Target, a hemerythrin-like domain-containing protein from the Parcubacteria group: MMFLEWNDIYSVNIKEIDSQHKNLFSLINKVQFSDKDKPNTKEEINKILDEMNDYAIYHFDTEEKYFKQFNYPKEEEHNGRHREYRDLVKKITEELNTKSIEENISEISNFLKKWWLGHIQNEDMQYSDFLNKNGLY

Starting nanobody (VHH): EVQLVESGGGLVQAGGSLRLSCVASGIDIDEDIVAWYRQPPGNERDWVATILQSSSLSADSVKGRFTVSRDNAKNTLYLQMNSLEPEDTATYYCWDYTHYIWGQGTLVTVSS

Co-folded model of the target and the binder:
């Protein structure tokens, strides 16, 4: 079962960024379906969350590089959303580590799904035309 | 037509309490990740509290004093603010991470 399924409506019409968004979806599904792998330890779940966080940082760096290179007008606002994500994920992880593994997976995976769908459809979509006009496809 | 509307702000003395409401219309906030932010006069927006599916988080500056909750039947997010301090003076906004919409804000003024 897919928890978060890619759909072309999420495309920002930039191949590198769409590929990264697809990888983020795959990682979010990996977090969600850890419940079905019953032998998962707390350490294994934390490793998956670290991988997700590292990839998110890599992805944000890719976008922020292009915003700076092409002087995207909403650069500071968009970068601010990325900083808020990093701070919030850190806080969520700290608070949820006092709960059962199953509760941690449910809360964090739902947060990741809702945050990324909202961010892609509302923030990332805004830069599509701008970056395409600057030659990025 | 799609909007979040905050209410419940006002003038309150230090040590007092207020309950803010954020009513959603045109969207369903059930299962959404929703939050309260505040903007003190002349300053940037600060995160206050977020309600997840079954858990809530709050900024250290309000922890133990503010409680966020949700009533899905009323499509409403609440912020219960206790032991208010003058530094809590701000316009309070609700934010929906899923639908990516801000409310218009409600002003809270805490007098010393």
């Amino acid at each position: 079962m897919m928890f978060l399924e890619w759909n072309d409506i999420y495309s920002v019409n930039i191949k590198e960024i769409d590929s990264q968004h697809k990888n983020l979806f795959s990682l979010i599904n990996k977090v969600q379906f850890s419940d079905k792998d019953k032998p998962n330890t707390k350490e294994e779940i934390n490793k998956i969350l670290d991988e997700m966080n590292d990839y998110a940082i890599y992805h944000f760096d890719t976008e922020e590089k292009y915003f700076k290179q092409f002087n995207y007008p909403k650069e500071e606002e968009h970068n601010g959303r990325h900083r808020e994500y990093r701070d919030l994920v850190k806080k969520i992880t700290e608070e949820l580590n006092t709960k059962s593994i199953e509760e941690n997976i449910s809360e964090i995976s739902n947060f990741l799904k809702k945050w990324w769908l909202g961010h892609i459809q509302n923030e990332d979509m805004q830069y599509s035309d701008f970056l395409n006009k600057n030659g990025l496809y | 037509e799609v909007q979040l509307v905050e209410s419940g702000g006002g003038l309150v003395q230090a040590g007092g309490s207020l309950r803010l409401s954020c009513v959603a219309s045109g969207i369903d906030i059930d299962e959404d990740i929703v939050a309260w932010y505040r903007q003190p006069p002349g300053n940037e927006r600060d995160w206050v509290a977020t309600i997840l599916q079954s858990s809530s988080l709050s900024a250290d500056s309000v922890k133990g004093r503010f409680t966020v909750s949700r009533d899905n039947a009323k499509n409403t997010l609440y912020l219960q603010m206790n032991s208010l301090e003058p530094e809590d003076t701000a316009t309070y906004y609700c934010w929906d991470y899923t639908h990516y919409i801000w409310g218009q804000g409600t002003l809270v003024t805490v007098s010393s």

The site is largely helical. Target Leu88, Ile92, Phe111 and Trp115 offer hydrophobic surface, accompanied by charged Lys91, Glu95, Lys99, Glu107, Lys114 and Glu123. The binder meets it with framework residues and all three recognition loops, CDR1 to CDR3.

All structures and binding outcomes here are computed, and none has been checked by experiment. Numbering runs sequentially along each chain, without an antibody scheme. Each round mutates the best binder so far, called the baseline.

## Round 1: all three loops

Might the variant with p.Glu31Lys, p.Leu57Gly, p.Tyr97Met and p.Tyr100Arg bind more poorly?

Prediction: Yes, far poorer binding is expected, and no reliable pose emerges. In the baseline, Leu57 rests on target Lys91, Ile92 and Glu95, Tyr97 covers target Leu88 and Trp115, and Tyr100 hydrogen-bonds to target Glu123. Disturbing these together probably removes too much support.

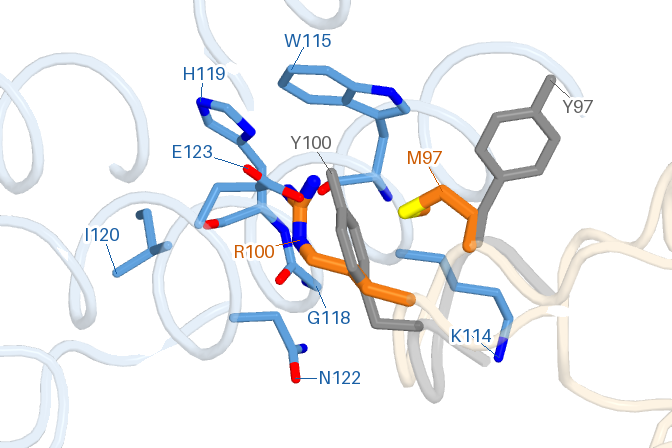
p.Tyr100Arg and p.Tyr97Met overlaid on the baseline pose, with old side chains gray, new ones orange and target residues, including Trp115 and Glu123, blue. Dashes in these pictures mark polar contacts in a single prediction; a bond that most other predictions lack is treated as absent in the text.

## Round 2: positions 28, 52, 53 and 98

Are p.Asp28Thr, p.Leu52Phe, p.Gln53Asp and p.Thr98Ile together favourable or unfavourable for binding?

Prediction: Unfavourable. Binder Phe52 keeps target Phe111 and trades Glu107 for Ile92, while binder Ile98 settles against target Lys114. Two lost hydrogen bonds may outweigh that packing: binder Ser54's backbone to target Glu107, and binder Tyr100 to target Glu123.

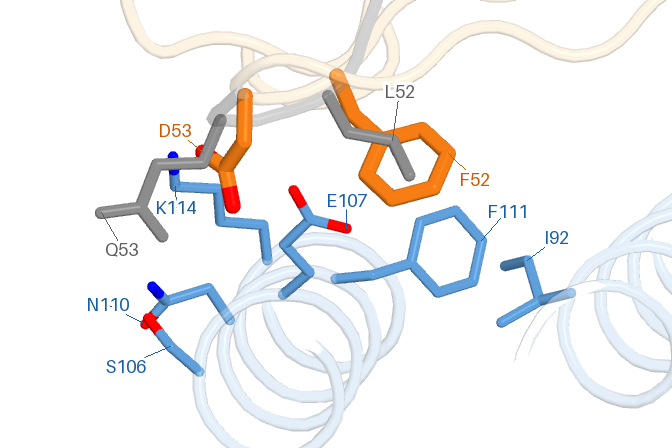
p.Leu52Phe and p.Gln53Asp with target Ile92, Glu107 and Phe111.

## Round 3: CDR1 and CDR2

With p.Glu31Ser, p.Ile33Leu, p.Leu52Ile and p.Ser55Arg, would the binder lose grip?

Prediction: Yes, its grip would loosen. Binder Arg55 forms salt bridges with target Glu95 and Glu107 but sits near the like charge of Lys99. Binder Ser54 loses its hydrogen bonds to target Glu107, and position 31 its backbone bond to target Lys114, plausibly outweighing the gains.

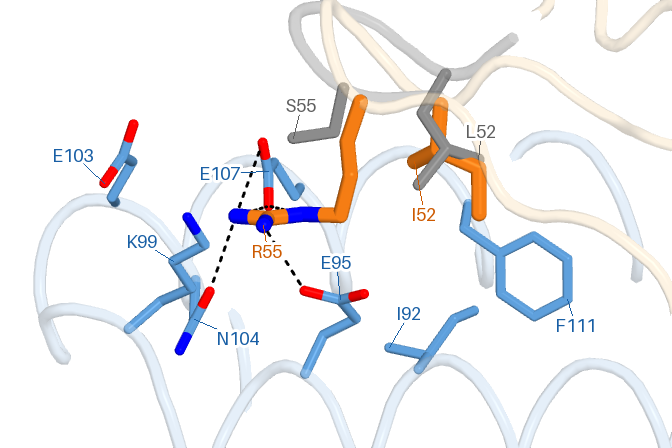
p.Ser55Arg and p.Leu52Ile with target Glu95, Lys99 and Glu107.

## Round 4: position 52

Might p.Leu52Val be expected to weaken binding?

Prediction: Yes, greatly. Binder Leu52 lies against target Glu107 and Phe111. Valine is shorter and branches nearer the backbone, but without a dependable pose, contacts cannot explain its cost in this background.

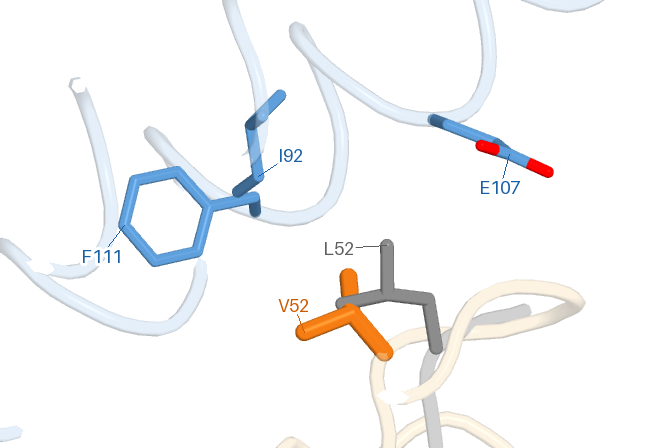
p.Leu52Val with target Ile92, Glu107 and Phe111.

## Round 5: along CDR2

Do p.Thr50Ser, p.Leu52Ile, p.Ser54Leu and p.Ser55Leu favour or disfavour binding?

Prediction: They strongly disfavour it, leaving the binder's placement uncertain. Leucine cannot reproduce the side-chain hydrogen bond from binder Ser54 to target Glu107, one possible cause among four simultaneous changes.

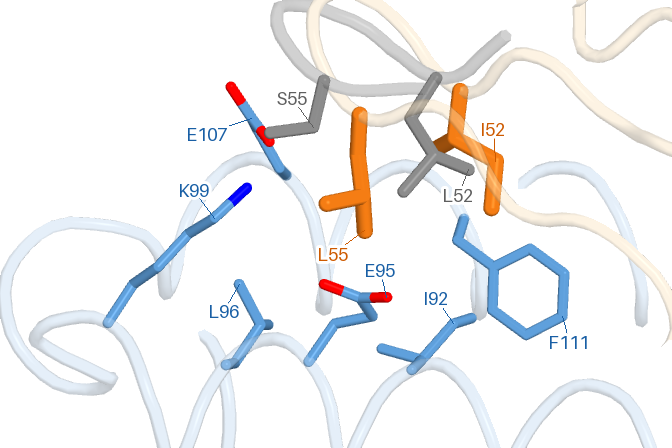
p.Ser55Leu and p.Leu52Ile with target Lys99, Glu107 and Phe111.

## Round 6: three polar swaps

Would p.Gln53Asp, p.Ser55Thr and p.Thr98Glu loosen the binder's grip?

Prediction: No, it stays about the same, and the baseline stands. Binder Thr55 leaves target Lys99 for Glu95 and Leu96 and hydrogen-bonds to Glu107. Binder Asp53 also meets target Glu107, while position 98 still only grazes target Lys114. The added contacts bring no clear benefit.

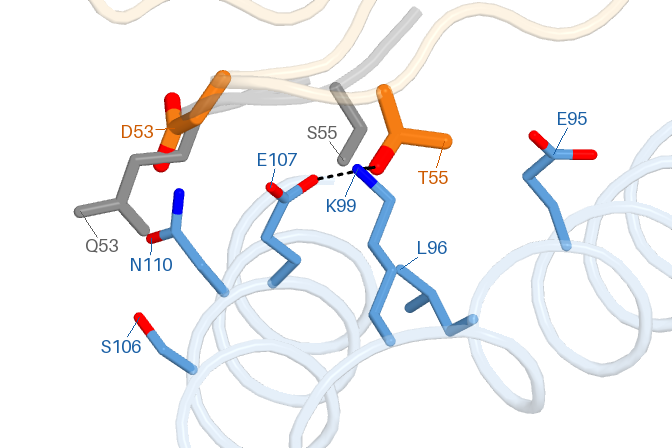
p.Ser55Thr and p.Gln53Asp with target Glu95, Leu96 and Glu107.

## Round 7: leucines and tyrosines

Might a variant carrying p.Leu52Ile, p.Leu57Tyr, p.Tyr97Gly and p.Tyr100Asp bind more poorly?

Prediction: Yes, far more poorly, with no trustworthy pose. Binder Gly97 lacks the ring that covers target Leu88 and Trp115, and binder Asp100 could repel target Glu123. Neither effect is isolated.

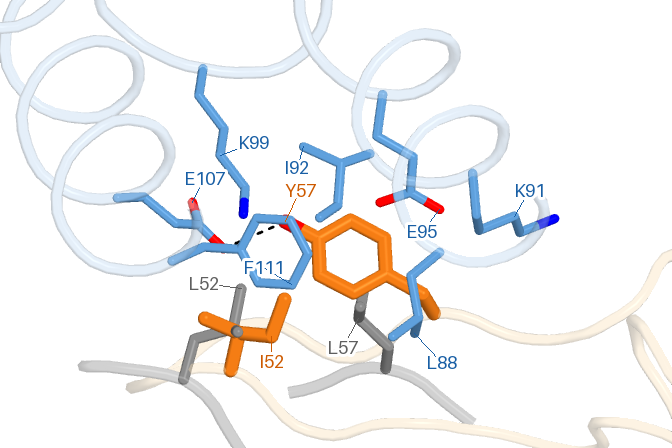
p.Leu57Tyr and p.Leu52Ile with target Lys91, Ile92 and Phe111.

## Round 8: an acid at 55

Is p.Ser55Asp favourable or unfavourable for binding?

Prediction: Strongly unfavourable. Binder Asp55 keeps serine's contact with target Lys99, adding a salt bridge there and a backbone hydrogen bond to target Glu107. It also approaches target Glu95, so repulsion and the cost of stripping water from a carboxylate may dominate.

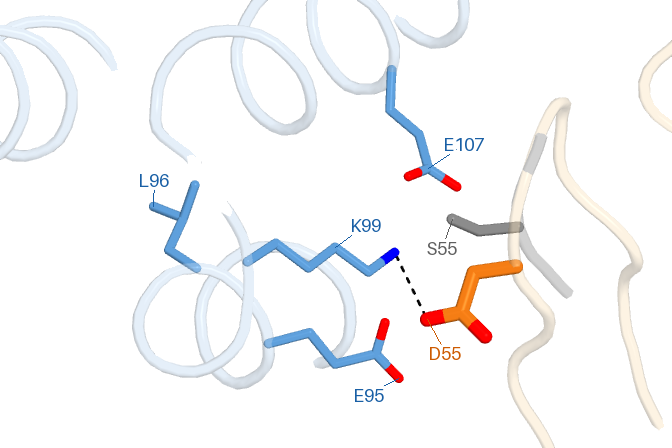
p.Ser55Asp with target Glu95, Lys99 and Glu107.

## Round 9: one change per loop

If p.Asp32Glu, p.Leu52Phe and p.His99Asn were made, would the binder lose grip?

Prediction: No, its grip is similar, so the baseline stays. The pose shifts: binder Glu32 gains a salt bridge to target Lys114, and binder Phe52 reaches target Asn110. Binder Glu31 and Ser54 lose backbone hydrogen bonds, perhaps cancelling the gains.

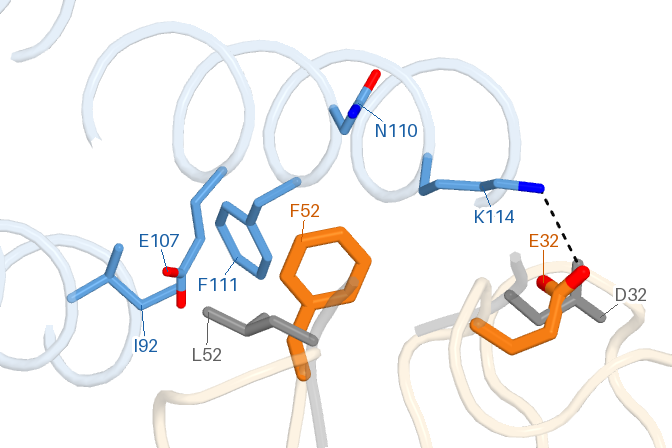
p.Leu52Phe and p.Asp32Glu with target Asn110, Phe111 and Lys114.

## Round 10: position 33

Might the p.Ile33Leu variant bind more poorly?

Prediction: No; it should bind better, and it becomes the baseline. Binder Leu33 retains target Phe111 and Lys114 and adds Trp115, while binder Gln53 gains hydrogen bonds to target Ser106 and Asn110. Moving the side-chain branch outward may suit this aromatic patch and help seat CDR2.

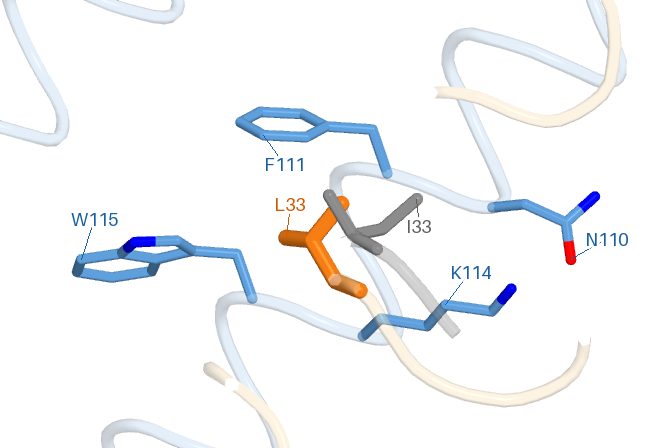
p.Ile33Leu with target Phe111, Lys114 and Trp115.

## Round 11: CDR2 and CDR3

Are p.Gln53Glu, p.Ser55Thr and p.Thr98Leu together favourable or unfavourable?

Prediction: Favourable; all three join the baseline. Where serine made only glancing contact, binder Thr55 meets target Glu95 and hydrogen-bonds to Lys99 and Glu107. Binder Leu98 adds hydrophobic contact with target Leu117. Binder Glu53 keeps hydrogen bonds to target Ser106 and Asn110 despite the nearby charge of Glu107. No single mutation can be credited.

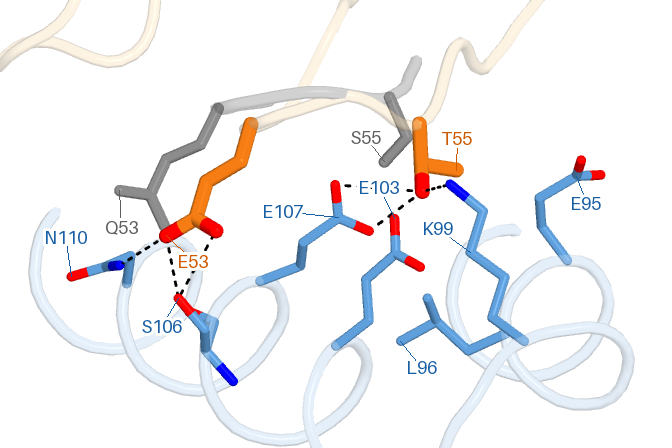
p.Gln53Glu and p.Ser55Thr with target Lys99, Ser106, Glu107 and Asn110.

## Round 12: position 99

Would p.His99Lys loosen the binder's hold?

Prediction: No, its hold is about the same, and the mutation is not kept. Either side chain merely brushes target Asn122. Binder Leu98 loses its backbone hydrogen bond to that residue, apparently at little cost.

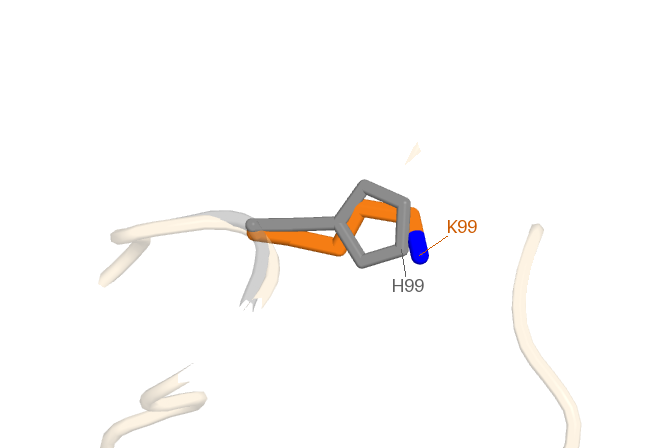
p.His99Lys, with no target residue near enough to draw.

## Round 13: a ring at 55

Might p.Thr55Tyr make binding poorer?

Prediction: Yes, poorer binding is expected. The ring lies against target Leu96, Lys99 and Glu107 but lacks threonine's hydrogen bonds. Binder Leu52 also loses target Phe111, and binder Glu53 loses target Ser106, suggesting that the bulk displaces the loop.

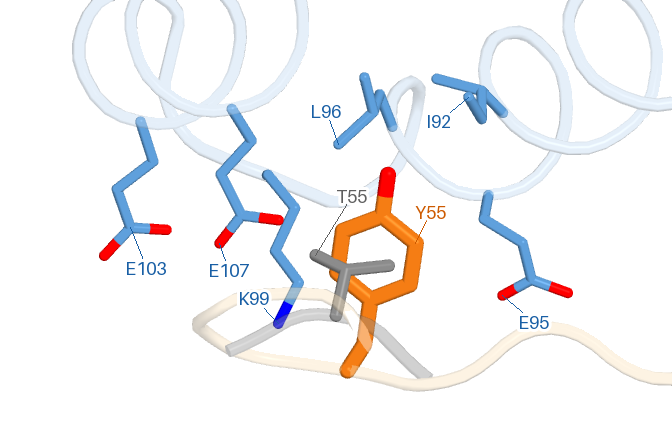
p.Thr55Tyr with target Leu96, Lys99 and Glu107.

## Round 14: smaller side chains

Do p.Leu52Gly, p.Ser54Gly and p.Tyr97Ser favour or disfavour binding?

Prediction: They strongly disfavour it, and no convincing pose is found. They remove side chains that cover target Leu88, Ile92, Phe111 and Trp115, plus a hydroxyl bonded to target Glu107. Two glycines may also make CDR2 too flexible.

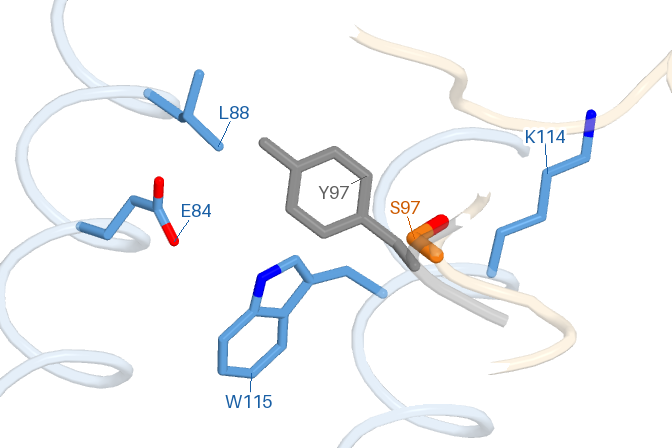
p.Tyr97Ser overlaid on the baseline pose, with target Leu88 and Trp115.

## Round 15: acids and leucines

With p.Asp32Glu, p.Leu52Phe, p.Glu53Asp and p.Leu57Val, would the binder lose grip?

Prediction: Yes, its grip would loosen greatly. Binder positions 52 and 57 both lose target Ile92, and the shorter Asp53 no longer hydrogen-bonds to target Ser106 or Asn110. Binder Ser54 and Thr55 also lose bonds to target Glu107, suggesting a poorly seated CDR2.

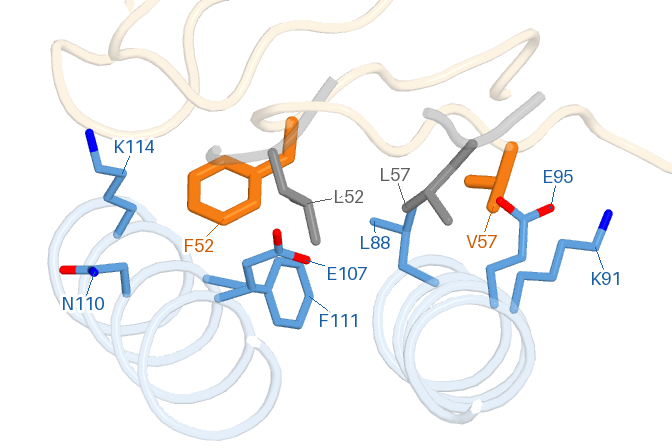
p.Leu52Phe and p.Leu57Val with target Leu88, Lys91 and Phe111.

## Round 16: positions 33, 55, 58 and 100

Might p.Leu33Phe, p.Thr55Ser, p.Ser58Thr and p.Tyr100Leu weaken binding?

Prediction: Yes, severely, and the pose is unresolved. Binder Tyr100 rests on target Gly118, His119, Asn122 and Glu123, and leucine cannot supply its hydrogen bond to the last. Binder Phe33 might also crowd target Phe111.

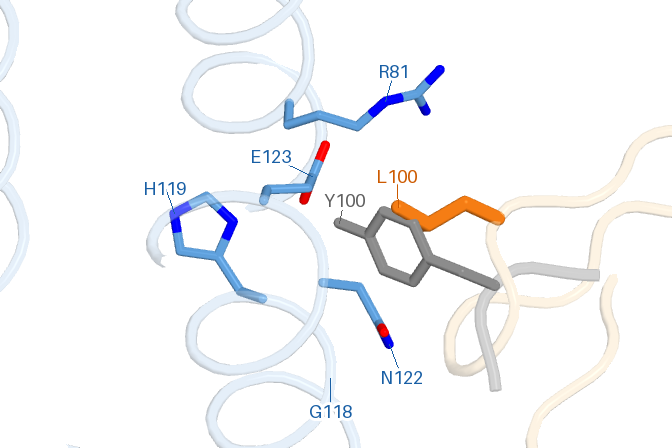
p.Tyr100Leu with target Gly118, His119, Asn122 and Glu123.

## Round 17: positions 32, 34, 52 and 58

Are p.Asp32Glu, p.Val34Leu, p.Leu52Val and p.Ser58Tyr together favourable or unfavourable?

Prediction: Favourable; all four enter the baseline. Binder Val52, costly in round 4, here preserves leucine's contacts with target Ile92, Glu107 and Phe111, so its effect appears to depend on context. Binder Glu32 and Leu34 make little or no contact, and Tyr58 loses serine's backbone bond to target Lys91. Binder Leu33 and Glu53 pick up packing with target Trp115 and Asn110 respectively, but other contacts disappear, leaving the gain largely unexplained.

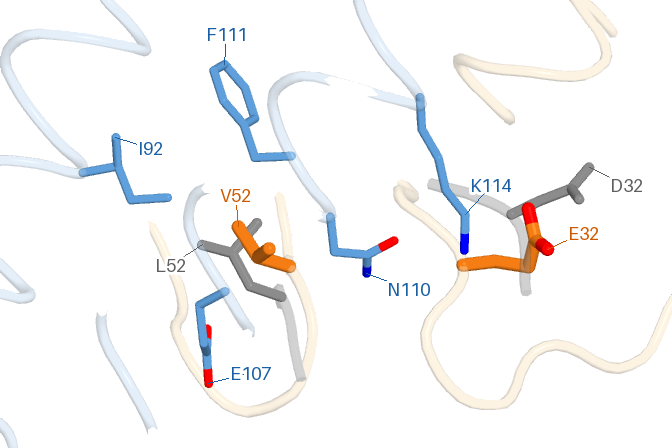
p.Leu52Val and p.Asp32Glu with target Ile92, Phe111 and Lys114.

## Round 18: positions 32, 33, 53 and 56

Would p.Glu32Asp, p.Leu33Ile, p.Glu53Asp and p.Ser56Thr loosen the binder's grip?

Prediction: Yes, by a wide margin. Binder Asp53 gains a salt bridge to target Lys114 but gives up Ser106 and Asn110 while staying near negative Glu107. Binder Ile33 and Glu31 lose their contacts with target Lys114, and binder Tyr37 loses target Glu84. The salt bridge apparently cannot compensate.

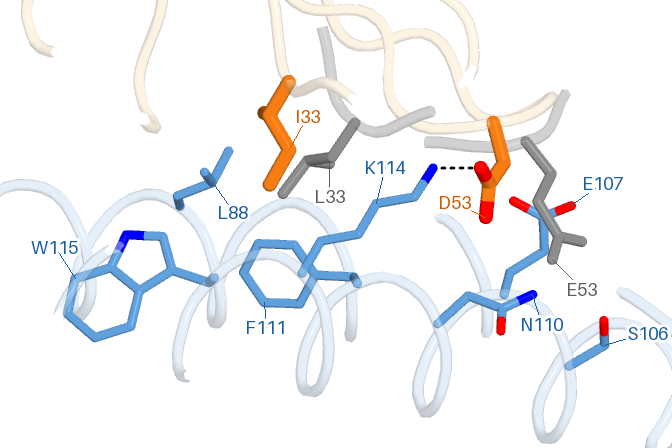
p.Glu53Asp and p.Leu33Ile with target Ser106, Glu107, Phe111 and Lys114.

## What this target wants

The best design comes from round 17 and is predicted to bind far better than the start, with a confidently modelled interface. It carries p.Asp32Glu, p.Ile33Leu, p.Val34Leu, p.Leu52Val, p.Gln53Glu, p.Ser55Thr, p.Ser58Tyr and p.Thr98Leu.

Final nanobody: EVQLVESGGGLVQAGGSLRLSCVASGIDIDEELLAWYRQPPGNERDWVATIVESTSLYADSVKGRFTVSRDNAKNTLYLQMNSLEPEDTATYYCWDYLHYIWGQGTLVTVSS

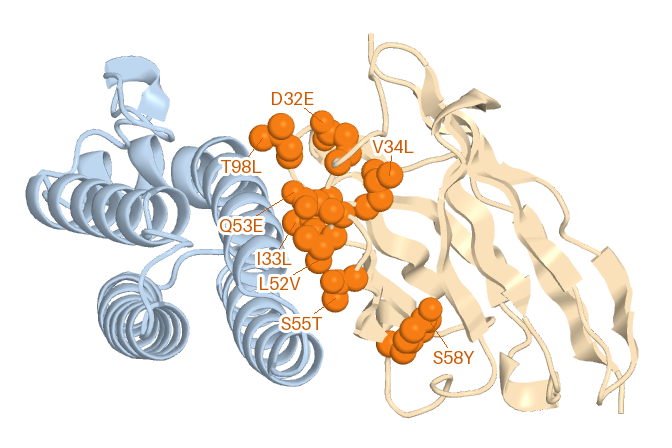
The final complex, with the target pale blue, the binder pale orange and side chains that differ from the start as orange spheres.

The predictions favour aliphatic side chains over the target's hydrophobic surface: binder Leu33 on target Phe111 and Trp115, binder Leu57 on target Ile92, and binder Leu98 on target Leu117. Position 52 takes leucine or, in a suitable background, valine. Only Leu33 is shown to help on its own.

They also favour CDR2 hydrogen bonds, with binder Glu53 reaching target Ser106 and the small hydroxyl residues Ser54 and Thr55 engaging target Glu107. Binder Tyr97 and Tyr100 supply aromatic packing and a bond to target Glu123, while framework Trp47 and Asp60 hold target Lys91.

The predictions argue against aspartate or tyrosine at binder position 55. They also discourage shortening Glu53 or replacing Ser54, Leu57, Tyr97 or Tyr100, although that evidence comes from combined mutations. A new salt bridge is not enough: no variant that adds one is predicted to bind better.